# Designing a minibinder against a BadM/Rrf2 family regulator

A binder at this site had to cover leucine and aromatic side chains while accommodating the lysine, arginines and glutamates among them. Burying nonpolar surface generally favors association, whereas burying an unpaired charge opposes it. The target was a BadM/Rrf2 family transcriptional regulator from the candidate division Zixibacteria, possibly a single domain of it.

Target sequence: MLSLKAQYGLRAIVALAANYGKGPIQAKEIASTQGVPVRYLELLLAQLRRARLVDANRGKNGGYILARDPGGITVWDVVTAFEGKMIITQLREPGTPEDNAHGLSFIWKEAEKKVIDYLASIKVADIMEMIRTGQEMYFI

Starting binder, 64 residues: SSISLSAEELEELFDDFEEYFDSADINPLLEFLDFFEGFVDPDDPEAVAAIRRLYERVERRRRQ

Here is the predicted structure of the unmutated complex.
């Protein structure tokens, strides 16, 4: 359902949120702690910066930071940075044109809407709170 | 500055990625190539050729 790049992008956002207000983190440090290959992470961070969710600082003390407060970023914001507004690619074209001809496309649209609404309801700050209280994770 | 991947960087990145993610499932490899292609300068014929070779390499695995 969600692409691998969106899932790994969310891990990067969570890592940056954990250090929010404490200065930039280098890509290699994020990759080391999140189990993501460094070169891949650098591409993910470039895309997140393009979406204005992450800022990059240059120089010897450089690295990456969140562009805004974790309470102002949703999981949906992160997903749309990689997928645009459509995250259920297999459901967009459900195998046969006959689904549309028989008026069945509403099923796929409602499923998409429910996924979007759920992901938009989750702030990165909520994820950080769940981690802080020791709730076993279900971070992504 | 925008990030562009050279042919050599594409090959190295894919080789690293392929080793990291078990080659038994090609779907992750296809997703990564689609993402890498977004960093290919279409006016760089070596990089364009490299990304096409990598897609063909993944497709051959599907048929084996």

All structures and binding effects were computed rather than measured. Each variant was made from, and compared with, the parent sequence, meaning the best design up to that point. The starting binder could not be placed reliably on the target.

## 1. L13→Y/E31→S

For L13→Y/E31→S, the model returned essentially unaltered binding. Binder helix 1 gained an aromatic ring and helix 2 lost a charge, but the binding mode remained uncertain, and neither mutation was kept.

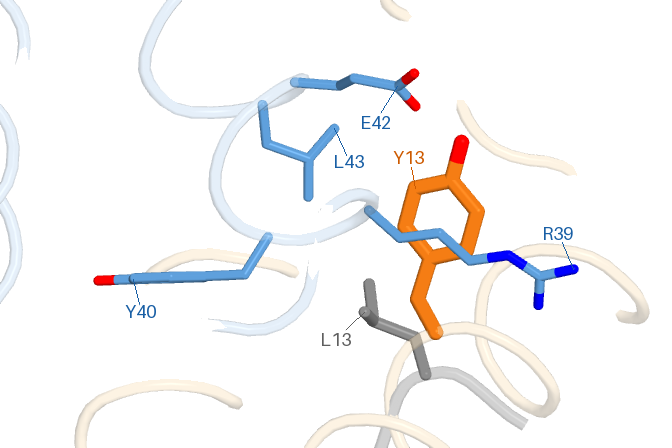
L13→Y near target R39, Y40, E42 and L43, with the old side chain gray, the new one orange and target residues blue. In every panel, a dashed line is a polar contact in that particular model; the discussion ignores those that don't recur across predictions.

## 2. L5→I/F35→N

The model suggested that L5→I/F35→N lowered affinity. A loop leucine became its isomer, and a helix 2 ring became a small amide. Lost nonpolar surface may have mattered, although no dependable contacts were available.

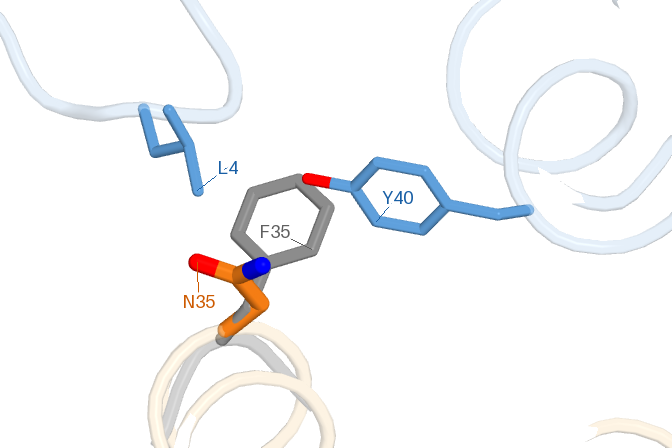
F35→N near target L4 and Y40, the old binder superposed on the new pose.

## 3. E9→L

With E9→L, the predicted complex weakened. Exchanging a helix 1 carboxylate for a hydrophobic group left the pose unresolved, so contacts offered no explanation.

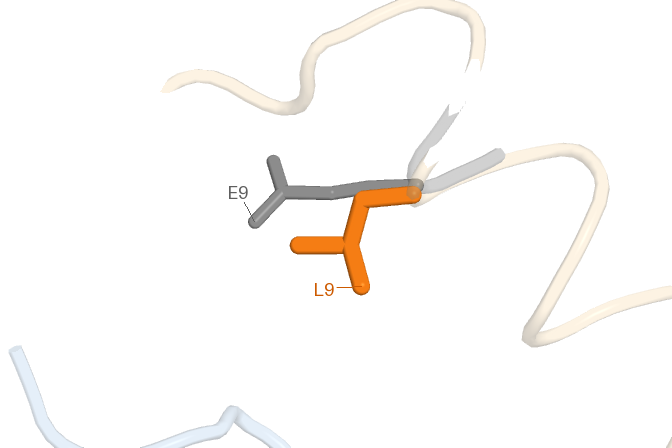
E9→L, the old binder superposed on the new pose, with no target residue nearby.

## 4. E31→N/F35→A

Predicted affinity was compromised by E31→N/F35→A. Helix 2 lost both a charge and a ring, and without a trustworthy pose neither loss could be singled out.

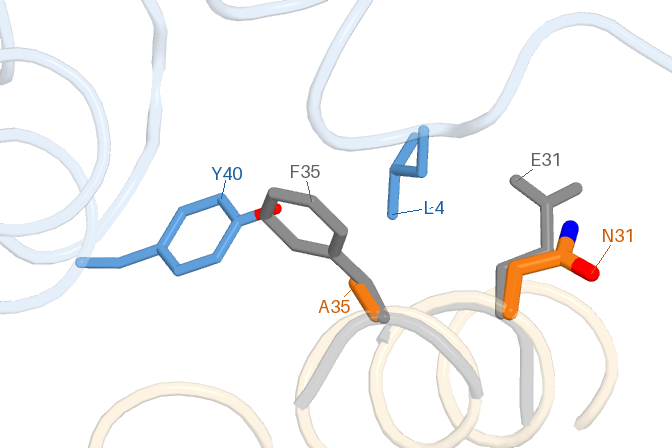
E31→N/F35→A near target L4 and Y40, the old binder superposed on the new pose.

## 5. Y20→V/F39→M

Y20→V/F39→M shifted computed binding downward. Each helix gave up an aromatic side chain, possibly reducing the surface available for burial, but the binder's position stayed undefined.

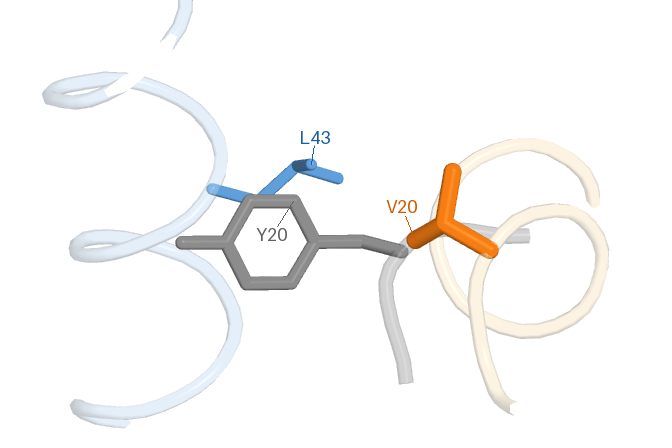
Y20→V near target L43, the old binder superposed on the new pose.

## 6. E31→K

In predicted binding, E31→K was a step backward. This isolated charge reversal hinted that a cation was unwelcome at this helix 2 position, although no reliable structure showed why.

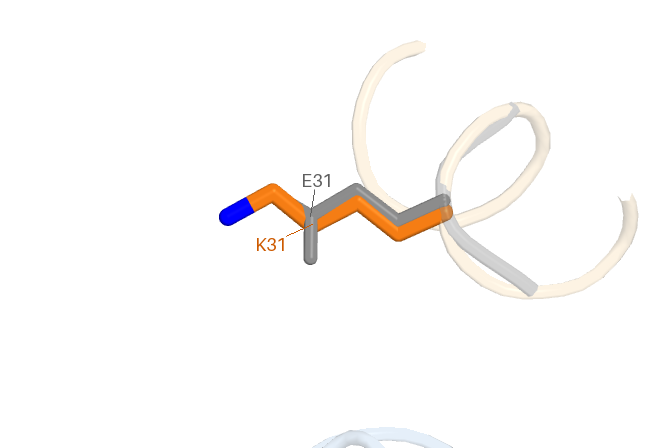
E31→K, the old binder superposed on the new pose, with no target residue nearby.

## 7. L13→K

For L13→K, the model returned impaired binding. The pose was still uncertain, but as tyrosine had been tolerated in variant 1, this helix 1 position plausibly preferred uncharged bulk. The starting binder remained the parent sequence.

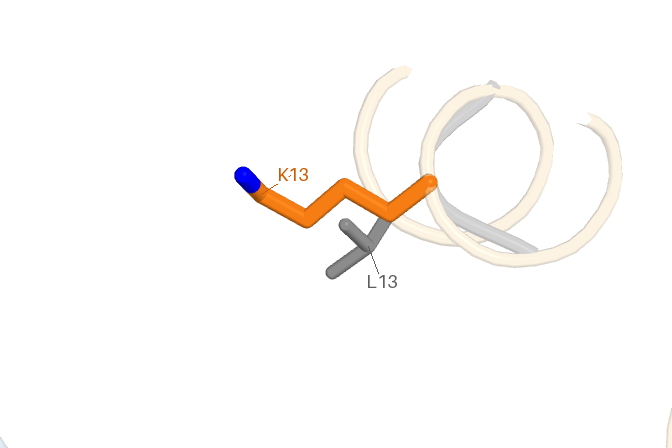
L13→K, the old binder superposed on the new pose, with no target residue nearby.

## 8. S2→D/D16→E

The model suggested that S2→D/D16→E raised affinity, and a credible pose emerged. Binder D2, in a loop, had no lasting target contact, while E16 in helix 1 rested against target P37. Glutamate's extra methylene may have provided the reach, although the mutations were not separated. Both were carried forward.

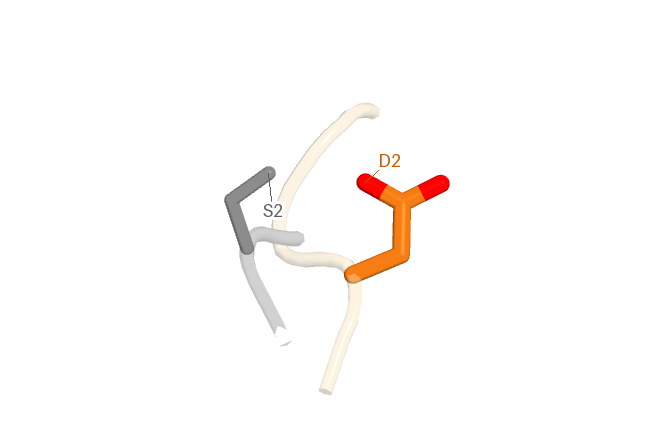
S2→D, with no target residue close enough to be drawn.

## 9. F35→V/F39→I

With F35→V/F39→I, the predicted complex weakened greatly. In the parent sequence, binder F35 lay against target K5, Y40, L43, L44, Q47 and F82, and binder F39 covered target L43, A46 and R50. The variant lost its defined pose. Smaller, β-branched side chains probably could not fill the space of these helix 2 rings, and they also suit helices less well.

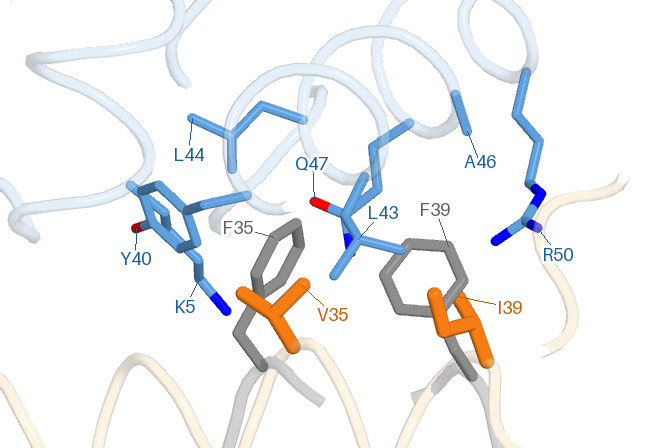
F35→V/F39→I with target K5, Y40, L43, L44, A46, Q47 and R50.

## 10. E16→K/F35→L

Predicted affinity was compromised by E16→K/F35→L. The pose again became unreliable, obscuring binder E16's contact with target P37 and those of binder F35. Leucine may have been too small to replace the ring, but the charge reversal could equally have contributed.

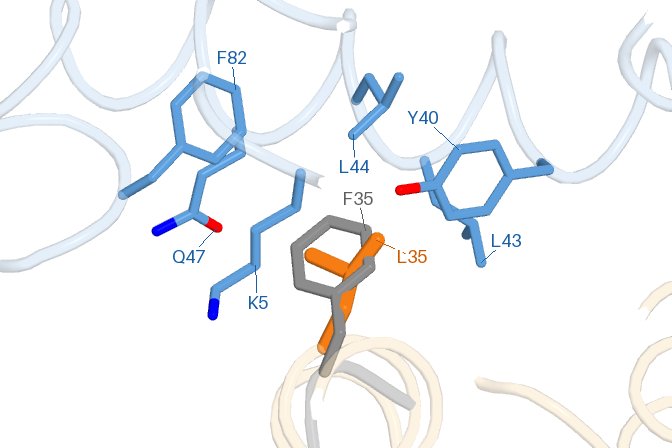
F35→L with target K5, Y40, L43, L44, Q47 and F82.

## 11. P28→D/E31→D

P28→D/E31→D shifted computed binding upward. In helix 2, binder D28 retained the proline's contact with target L4. Binder E31 had touched target S3 and L4 and hydrogen-bonded to the L4 backbone; D31 bonded to the backbones of both L4 and K5 and formed a salt bridge with K5. Binder F21 also reached target Y8. The shorter carboxylate seemed better positioned, although its effect was not isolated. This variant became the parent sequence.

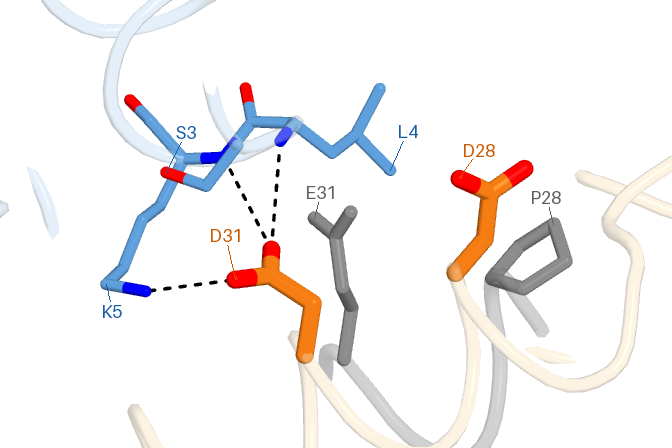
P28→D/E31→D with target S3, L4 and K5.

## 12. Y20→F/F21→Y

In predicted binding, Y20→F/F21→Y was neither a gain nor a loss. Binder F20 still covered target G35, V36 and P37, without tyrosine's hydrogen bond to the G35 backbone. In the adjoining loop, binder residue 21 moved from target Y8, V36 and P37 to L4, while binder D31 lost its bond to the target K5 backbone. These changes were either minor or offsetting, and the pair was not kept.

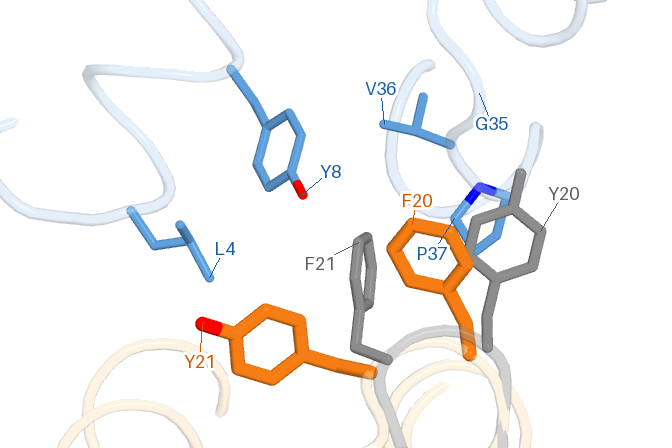
Y20→F/F21→Y with target L4, Y8, G35, V36 and P37.

## 13. Y20→F/D28→E

For Y20→F/D28→E, the model returned improved binding. Binder F20 again kept the ring contacts without the hydrogen bond, and E28, like D28, touched target L4. Binder F21 gained target Y40, and the binder G38 backbone hydrogen-bonded to target R50, while binder D31 lost its bond to the target K5 backbone. A subtle reseating may have explained the gain, which could not be assigned to either mutation. Both were retained.

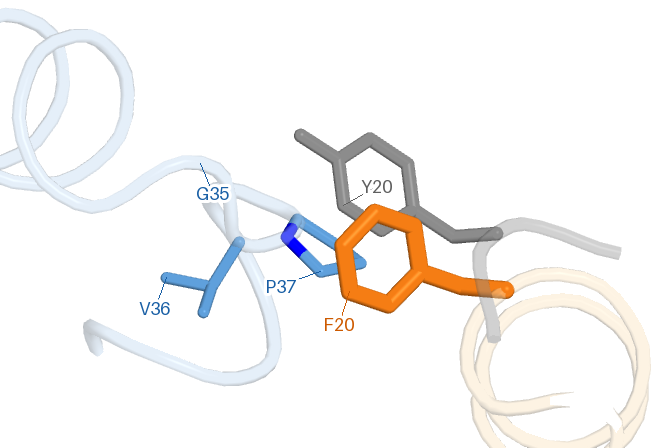
Y20→F with target G35, V36 and P37.

## 14. F36→L

The model suggested that F36→L left affinity much higher than before. In helix 2, binder F36 had pressed against target L43, which leucine only grazed, and binder F35 lost contact with target Y40. Reduced contact did not explain the gain; perhaps the ring had crowded the interface or the binder's own core. This variant became the parent sequence.

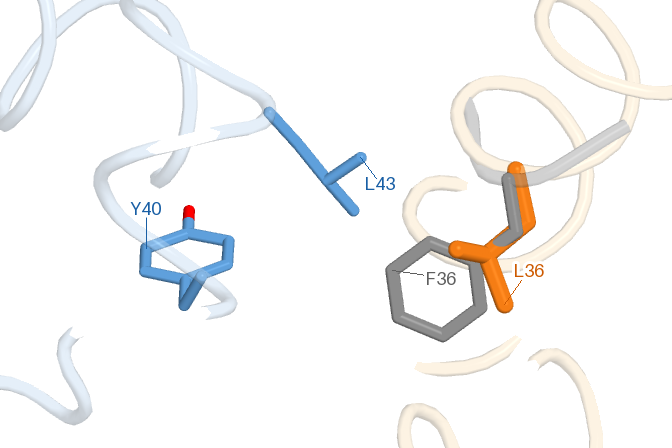
F36→L with target Y40 and L43.

## 15. E28→Y

With E28→Y, the predicted complex weakened. Tyrosine touched target L4 as glutamate had. Binder F35 regained target Y40 and binder D31 moved away from the like-charged target E83, but binder L13 lost target L43. The bulky ring may have shifted the binder unfavorably, and E28 was kept.

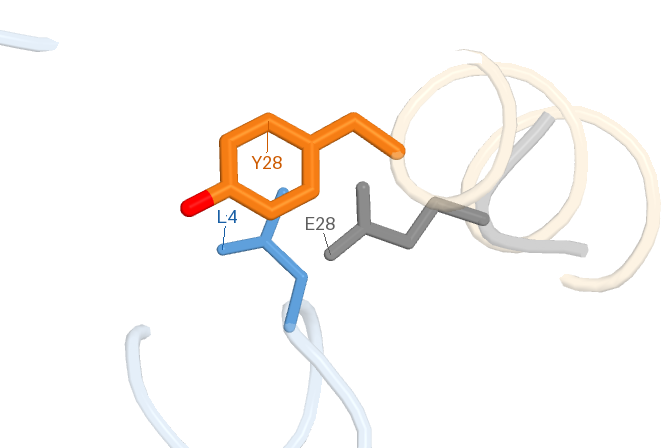
E28→Y with target L4.

## 16. D31→L

Predicted affinity was compromised by D31→L. Binder D31 had formed a salt bridge with target K5 while lying near target E83; leucine merely brushed target S3 and K5. The lost ion pair apparently outweighed any relief from repulsion.

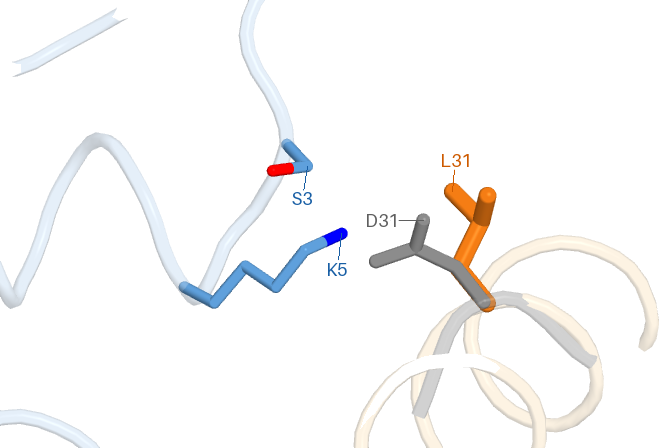
D31→L with target S3 and K5.

## What the predictions favored

The best design was variant 14, carrying S2→D/D16→E/Y20→F/P28→E/E31→D/F36→L. It had a confidently modelled interface and far better predicted binding than the starting binder.

Final sequence: SDISLSAEELEELFDEFEEFFDSADINELLDFLDFLEGFVDPDDPEAVAAIRRLYERVERRRRQ

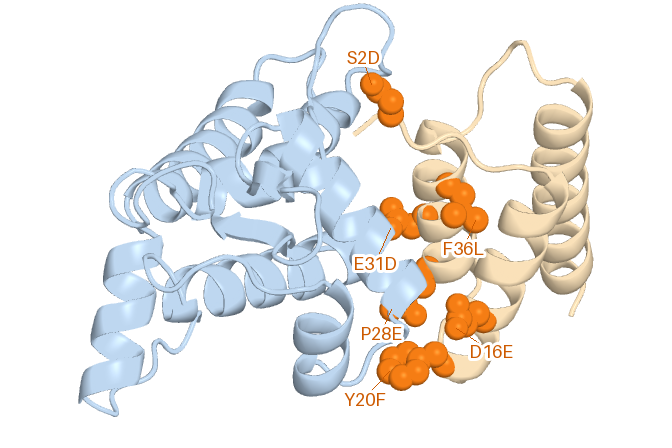
The final complex, with the target pale blue, the binder pale orange and side chains differing from the start as orange spheres.

The predictions favored an aromatic center, with binder F35 against target K5, L43, L44, Q47 and F82, and binder F39 over target L43, A46 and R50. Binder F17, F21 and F32 met target Y40, binder F20 covered target G35 to P37, and binder L5 and L13 added nonpolar contact with target L43. Around this center, the favored design placed acidic side chains: binder E12 and D31 paired with target R39 and K5, while binder E16 and E28 lay against target P37 and L4.

Every variant replacing binder F35 or F39 fared worse, though each carried another mutation. Single mutations argued against leucine at binder position 9, lysine at 13, tyrosine at 28, and lysine or leucine at 31. At binder position 36, the predictions strongly favored leucine over phenylalanine, even though it touched the target less.